Nanobody substitutions against the energy transducer TonB

The surface that this nanobody covers is a stretch of beta strand, the loop that follows it and a neighbouring helix on the energy transducer TonB from Sphingosinithalassobacter. All structures here, and the effect ascribed to each sequence change, are computed rather than measured.

The target sequence, which may be one domain of the protein, is: MLIASLLILATQDAAAAATPIDQAKWITAAQYPQGARDAGEEGTVGYVLLVDAEGKVTNCAISRPTRSWRLDTATCRILRERARFTPARDAQGRAVPGRFEGAFTWQLAR

The starting nanobody (VHH) is: QVQLQESGGGLVQAGGSLRLSCAASGTILSDNLVGWYRQAPGKEREFVATIHRGDITDYADSVKGRFTISRDNAKNTVYLQMNSLKPEDTAVYYCAVIEYRRGGRYYWGQGTQVTVSS

The two are predicted to dock like this:
Amino acid sequence: MLIASLLILATQDAAAAATPIDQAKWITAAQYPQGARDAGEEGTVGYVLLVDAEGKVTNCAISRPTRSWRLDTATCRILRERARFTPARDAQGRAVPGRFEGAFTWQLAR
Amino acid sequence: QVQLQESGGGLVQAGGSLRLSCAASGTILSDNLVGWYRQAPGKEREFVATIHRGDITDYADSVKGRFTISRDNAKNTVYLQMNSLKPEDTAVYYCAVIEYRRGGRYYWGQGTQVTVSS
């Protein structure tokens, strides 16, 4: 209904896309969940972030899970806390909500 | 509110078969990623199988060839067919959905017990 229409509009047609700030620093090796480390769980997670006009994450969705619910849950928890963006901009240069699709590989040292 | 209800667990002898069901309300399973996970006593909950949009599936190596995940979109239900069951398959089996519109969170059912006797 109207709420669904507003969400669709919030995800479309930015003239400049939301751009990550320091993406390589968002998830670090120290944040590997202990249960996943102990179980030897690894994988590449795909995600979608909704980003507000201030460049902060307002929602995180897993678009491609790992086989580990721990890694998937940790990914969105960390990204909601630490991911930051230059916000999307419309054709008039105004900051607007946007979305960002990305991936991260959880890999244990060998 | 997303609710998942597993059913179909029970006691079965090794070599036997069971089919688990996961019925959902408050979400459309065919629009989302759905999976089965299991937890044996004293162990961590582990991956068993997932089904994606387009019926793309993935399985843990320990169950591949024996377990099949499928769904019935008309019933908003996902199944796990478990064949050639082994005592090491004994666990509580959980259905989970990753709702794309709800923050990347897993929503879990309450679990159903599967016990495989020798």

Numbering is sequential along each chain, not by an antibody scheme. Target residues are always labelled as such, and all others belong to the binder. Each mutant is made from, and compared with, the baseline, meaning the best design so far. The first baseline is the starting nanobody, which has no reliable modelled position on the target.

The mutant Y100K/G103D/Y106D is classified as affinity-reducing in the prediction. It trades two aromatic rings and a glycine in CDR3 for charged side chains. Neither it nor the starting design is placed with confidence, so contacts cannot explain the result. The baseline is unchanged.

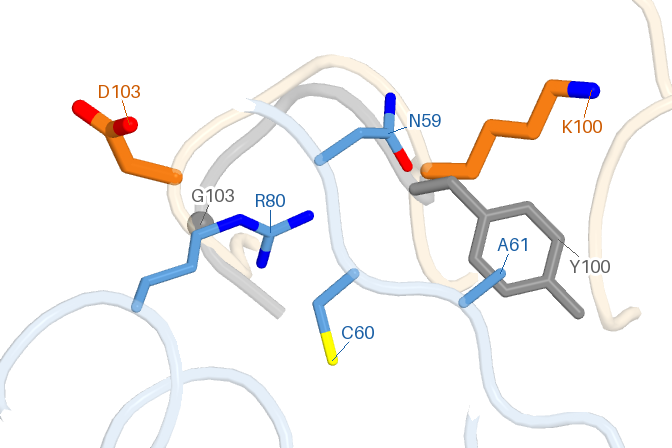
Y100K and G103D near target N59, C60, A61 and R80, with the old binder laid onto the new pose; in close-ups, old side chains are gray, new ones orange and target residues blue. The close-ups each come from a single predicted structure, whose polar contacts are dashed; the text goes by what most predictions agree on, which may be fewer bonds.

The interaction made by the R101G/R102Y/G103D mutant is predicted to gain strength over the baseline. CDR3 now has a defined place on the target. The backbone of G101 hydrogen-bonds to target N59, Y102 grazes the same residue, and D103 lies lightly against target C60, C76 and R80. Removing two arginines and adding an aspartate plausibly suits this arginine-rich surface, although no single substitution can be credited. All three are carried forward.

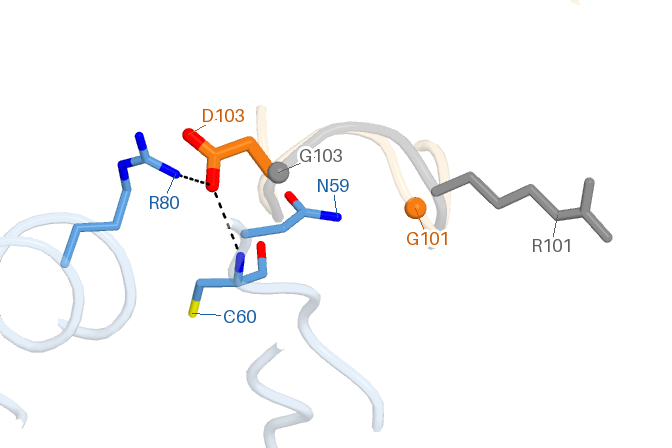
G103D and R101G with target N59, C60 and R80.

It seems from the prediction that the Y102L/Y106Q mutant binds far less strongly than the baseline. In the baseline's CDR3, Y102 only brushes target N59, whereas Y106 rests against target W69 and D72 in the helix and hydrogen-bonds to the latter. The mutant has no dependable pose. Y106 has more contacts to lose, which makes its replacement the likelier cause. Neither substitution is kept.

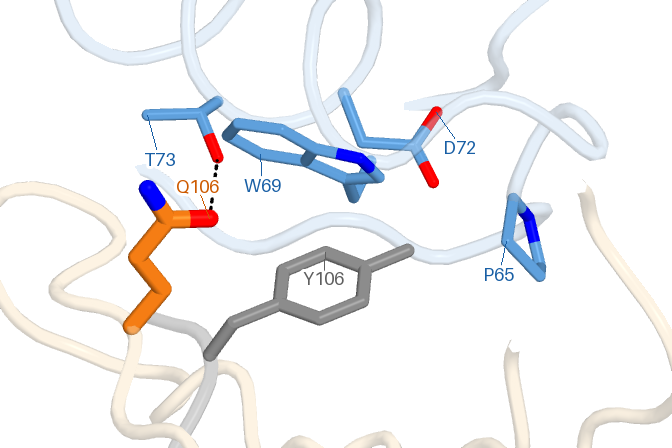
Y106Q with target P65, W69, D72 and T73.

The L33P/H52T mutant gives a predicted affinity gain. In CDR1, proline sits against target P65 as leucine did. In CDR2, H52 made only glancing contact with target S63, while T52 packs against target P65, and I98 in CDR3 now reaches that proline too. The more compact side chains may let the target loop nestle closer. Both substitutions enter the baseline.

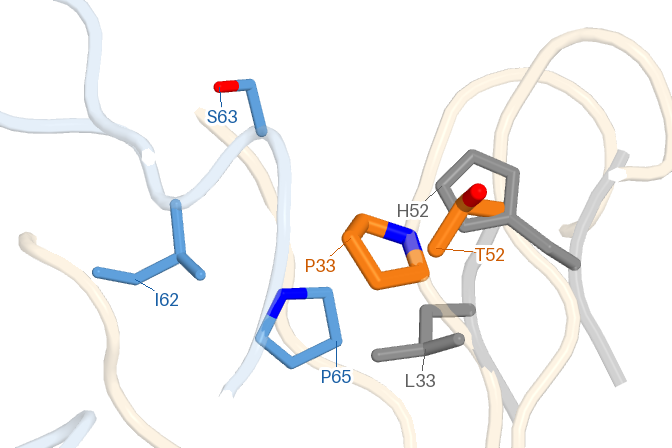
H52T and L33P with target I62, S63 and P65.

Owing to Y100L/D103G, the modelled complex weakens. Y100 lies against target L7 and A61, and the leucine instead meets target A61 and I62. D103 by now packs against target R80, forms a salt bridge with it and hydrogen-bonds to the backbone of target C60. Glycine retains only a main-chain bond to target C60, and the salt bridge from framework D61 to target R67 also disappears. The lost charge pairs are a reasonable explanation, though the missing ring may contribute. The baseline stays.

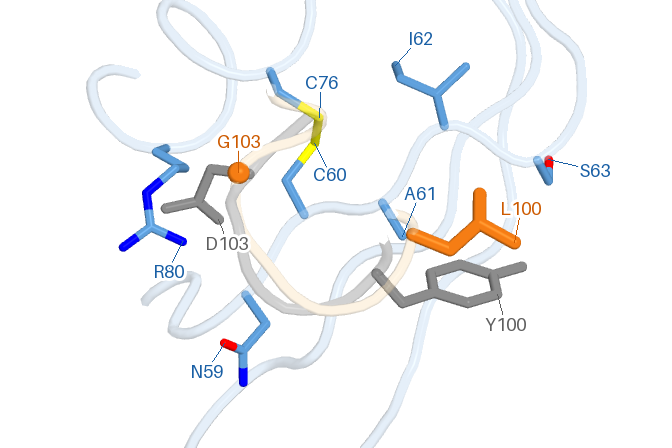
D103G and Y100L with target N59 to S63, C76 and R80.

The mutant D31Y/D58G/G104S is classified, by prediction, as strongly affinity-reducing. Beforehand, D31 in CDR1 hardly reaches target M1, D58 in CDR2 forms a salt bridge with target R67, and G104 shares a backbone hydrogen bond with target C60. Afterwards the binder cannot be placed reliably. Loss of the salt bridge could be responsible, as could a new side chain where the two backbones run close together. None of the three is retained.

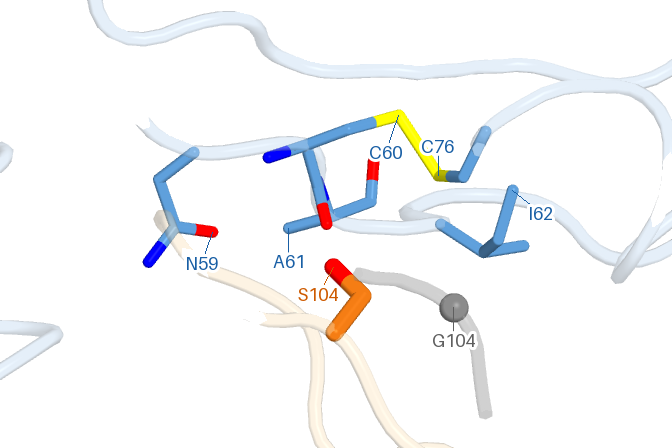
G104S near target N59 to I62 and C76, with the mutant laid onto the earlier design's pose.

The computed interaction of the Y100R/D103P mutant loses much of its strength against the baseline. No convincing pose remains. Arginine puts a positive charge where Y100 touched the nonpolar target L7 and A61. Proline removes the carboxylate that paired with target R80, and it also restricts the backbone and has no amide hydrogen to donate. Either could upset the fit of CDR3 along the target strand, and both are discarded.

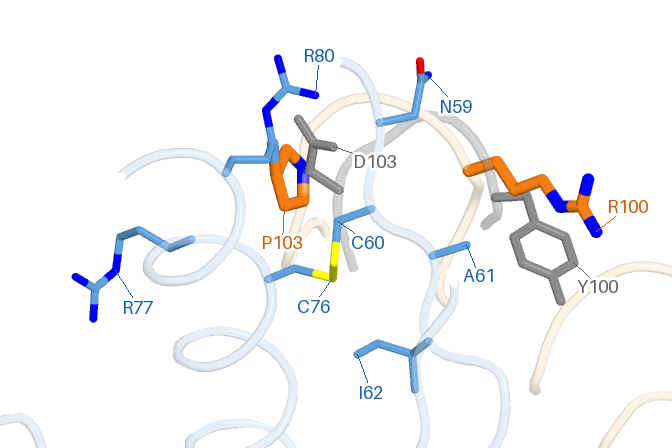
Y100R and D103P with target N59 to I62, C76, R77 and R80.

The Y106W mutant appears, as modelled, to bind far less strongly than the baseline. This substitution alone is enough to leave the binder without a settled position. Tyrosine both packed against target W69 and D72 and hydrogen-bonded to the aspartate. Tryptophan is also aromatic, but it is bulkier and carries its hydrogen-bond donor elsewhere, so the site probably depends on the shape of tyrosine, its hydroxyl or both. Y106 stays.

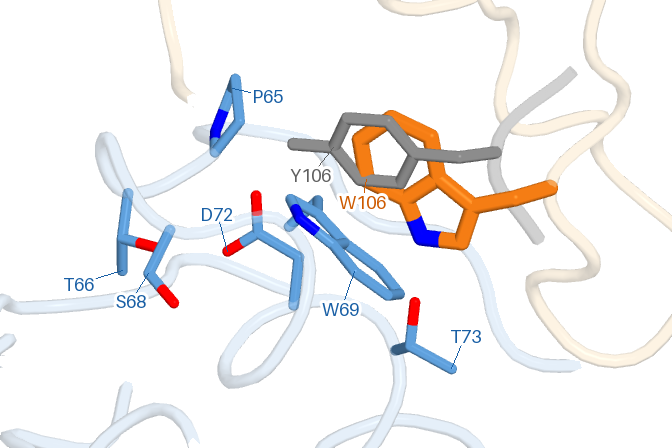
Y106W with target P65, T66, S68, W69, D72 and T73.

The T50V/G104L mutant gives a large predicted affinity loss. T50 in CDR2 only skims target P65, while G104 bonds to the backbone of target C60, and with both replaced the pose becomes uncertain. Valine is close to threonine in size, but leucine adds considerable bulk. Taken with the earlier mutant containing G104S, this suggests that position 104 needs the small size or backbone freedom of glycine, though neither mutant isolates it. The baseline is unchanged.

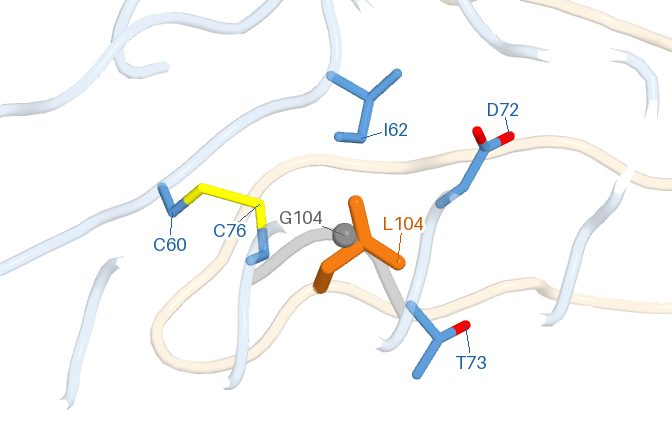
G104L with target C60, I62, D72, T73 and C76.

Owing to I98S, the modelled complex strengthens. I98 in CDR3 packed against target I62 and P65, whereas serine makes only faint contact with target I62. D103 also loses a hydrogen bond to the backbone of target C60. These thinner contacts do not explain the gain, although a smaller, polar residue might let CDR3 settle more comfortably. S98 is carried forward.

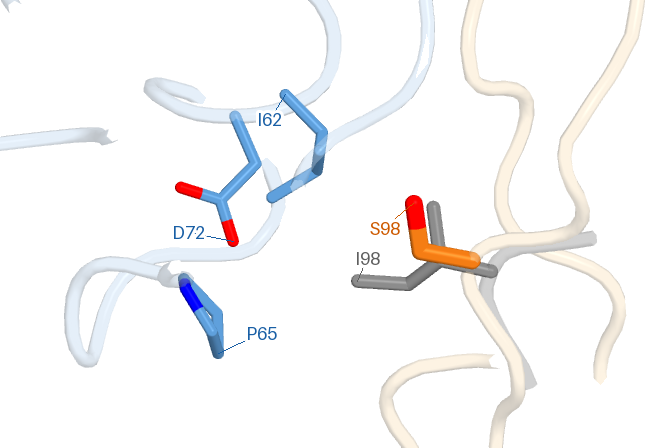
I98S with target I62, P65 and D72.

The mutant Y59Q/Y106H is classified as strongly affinity-reducing in the prediction. Position 59 in CDR2 hydrogen-bonds to target R67 through its backbone, and glutamine preserves that bond. H106 still lies against target W69 but loses both the packing and the hydrogen bond with target D72. The shorter histidine probably cannot span the distance that tyrosine covers, which points to position 106 as the main cause. Neither substitution is kept.

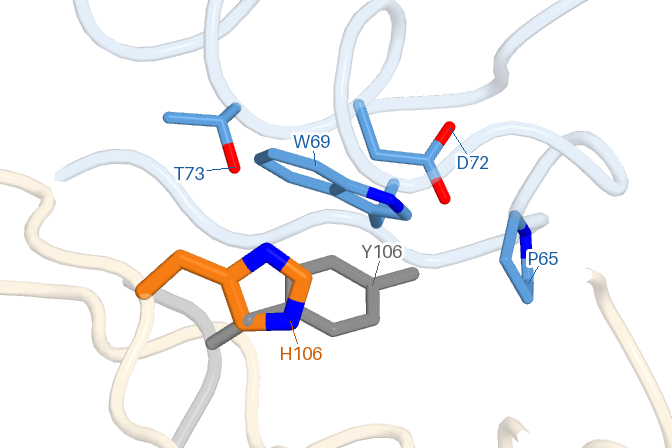
Y106H with target P65, W69, D72 and T73.

The interaction made by the S30R/S98I/D103G mutant is expected to lose strength against the baseline. Position 30 in CDR1 has no lasting target contact as either residue. I98 regains its packing against target I62 and P65, but this reverses a favorable substitution. G103 makes a backbone hydrogen bond with target C60 while giving up the packing and salt bridge with target R80, and D61 again loses its bridge to target R67. The changes at 98 and 103 may both count, and the baseline stays.

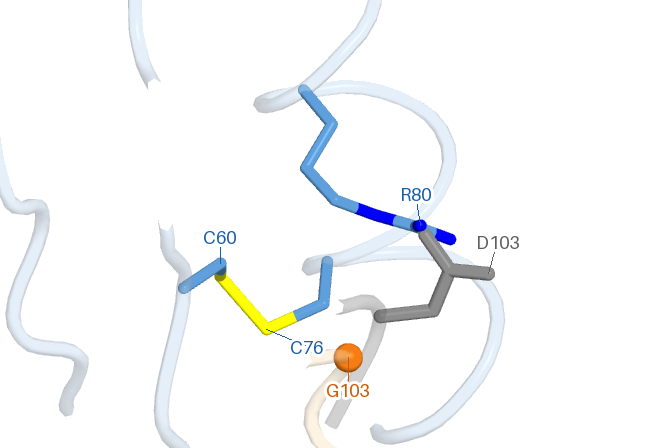
D103G with target C60, C76 and R80.

It seems from the prediction that the I28T/Y102Q mutant binds more strongly than the baseline. I28 in CDR1 lay against target M1 and the backbone of Y102 hydrogen-bonded to target R80, yet neither replacement holds a steady contact. The gains appear nearby: Y100 packs against target L6 and bonds through its backbone to target N59, and D103 also hydrogen-bonds to target N59. The benefit may therefore be indirect, through better seating of CDR3 on the strand. Both substitutions join the baseline.

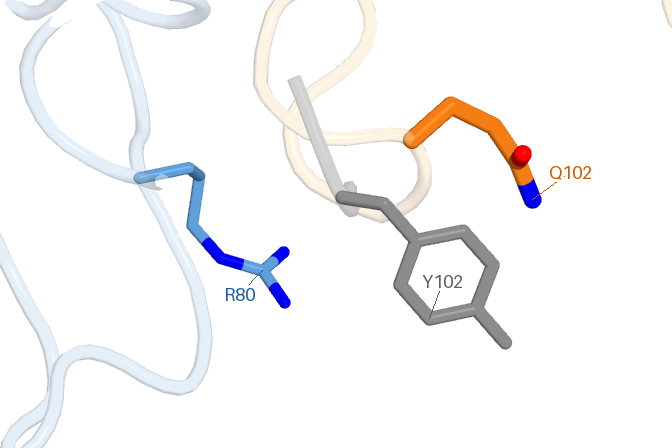
Y102Q with target R80.

The D55G/G101Y mutant gives a predicted affinity gain. Position 55 in CDR2 has no persistent contact before or after, and Y101 only grazes target N59, as glycine did. Elsewhere, framework Y37 gains a hydrogen bond to the backbone of target W69, and D103 now bonds to target N59 through its backbone instead of its side chain. T52 loses its packing against target P65, as does Y100 against target L6. This mixed exchange suggests a small shift of the binder but does not clearly explain the gain. Both substitutions are carried forward.

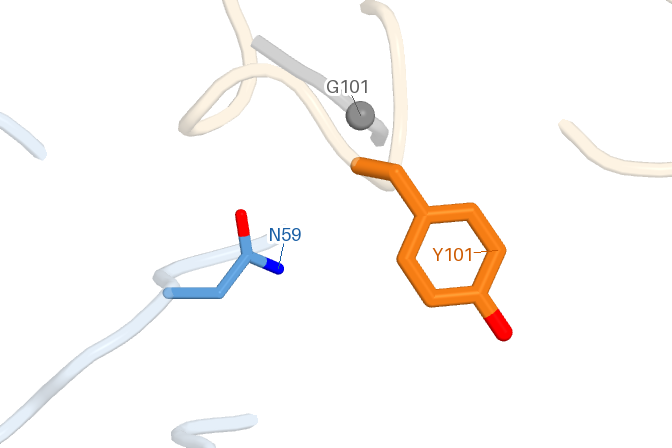
G101Y with target N59.

Owing to S98N/G104I/Y106L, the modelled complex weakens greatly. The baseline has a light touch from S98 on target I62, the backbone bond from G104 to target C60, and the contacts of Y106 with target W69 and D72. The mutant has no trustworthy pose. A branched side chain at 104 and the loss of the phenol at 106 both echo earlier losses, but the three effects cannot be separated. None is retained.

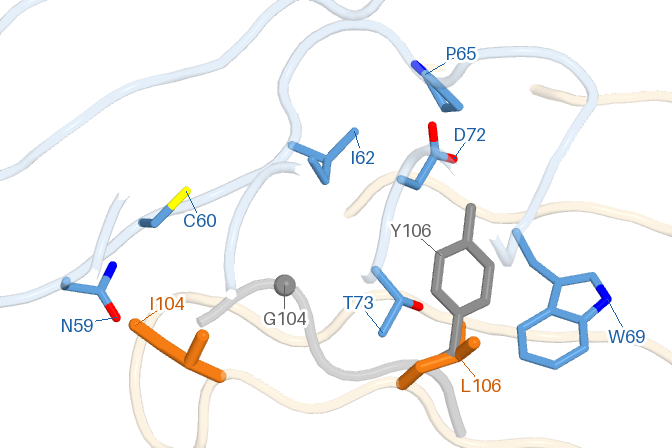
G104I and Y106L near target C60, I62, W69 and D72, with the mutant laid onto the earlier design's pose.

The mutant Q102H/Y106F is classified, by prediction, as strongly affinity-reducing. Q102 just reaches target N59 in the baseline, and histidine makes no stable contact. F106 keeps the packing against target W69 and D72 but has no hydroxyl to bond with the aspartate. P33 gains contact with target I62, while the hydrogen bonds from Y37 to target W69 and from the D103 backbone to target N59 are lost. Because the ring's packing survives, the hydroxyl of Y106 looks important, although Q102H may share the cost. The baseline is unchanged.

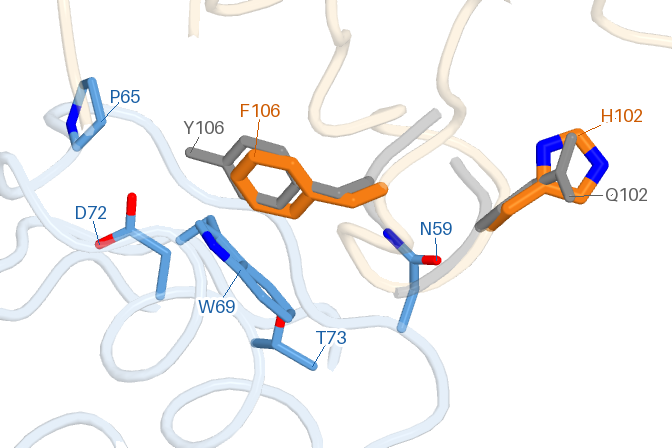
Y106F and Q102H with target N59, P65, W69, D72 and T73.

The best design overall is the baseline reached with D55G/G101Y. Relative to the start it carries I28T, L33P, H52T, D55G, I98S, R101Y, R102Q and G103D. Its interface is modelled with confidence, and its predicted binding is far better than that of the starting nanobody.

Its sequence is: QVQLQESGGGLVQAGGSLRLSCAASGTTLSDNPVGWYRQAPGKEREFVATITRGGITDYADSVKGRFTISRDNAKNTVYLQMNSLKPEDTAVYYCAVSEYYQDGRYYWGQGTQVTVSS

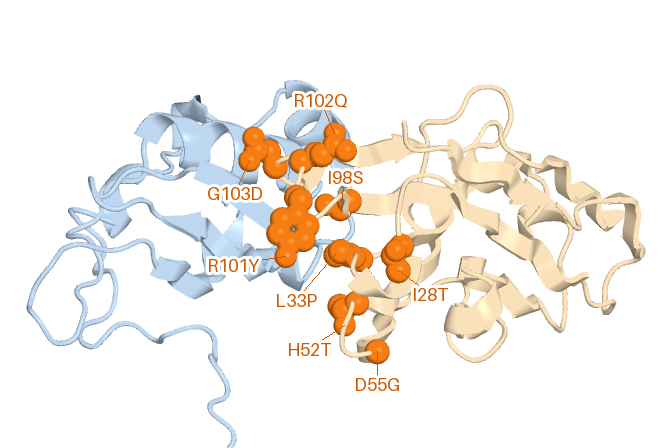
The whole final complex, with the target pale blue, the binder pale orange and the side chains that differ from the start as orange spheres.

The predictions favor a binder whose CDR3 engages both the strand and the helix of this target. The clearest preference is for tyrosine at 106, with its ring against target W69 and its hydroxyl bonded to target D72. Tryptophan alone is costly there, and every other mutant that replaces this tyrosine also fares worse. Along the strand, the favored residues are glycine at 104 for the backbone bond to target C60, aspartate at 103 to pair with target R80, and tyrosine at 100 against target A61, although these preferences are inferred from combined substitutions. At 98, the small, polar serine is favored over isoleucine.

Around that core, the best model sets P33 against target P65, Y37 and W108 against target W69, and F47 against target R67. Acidic side chains meet the target's arginines, with D58 and D61 at target R67 and E44 at target R70, though the framework positions are never varied. Positions 101 and 102 accept quite different neutral residues. The predictions argue against replacing Y106, adding a side chain at 104, or removing the carboxylates that face this positively charged surface.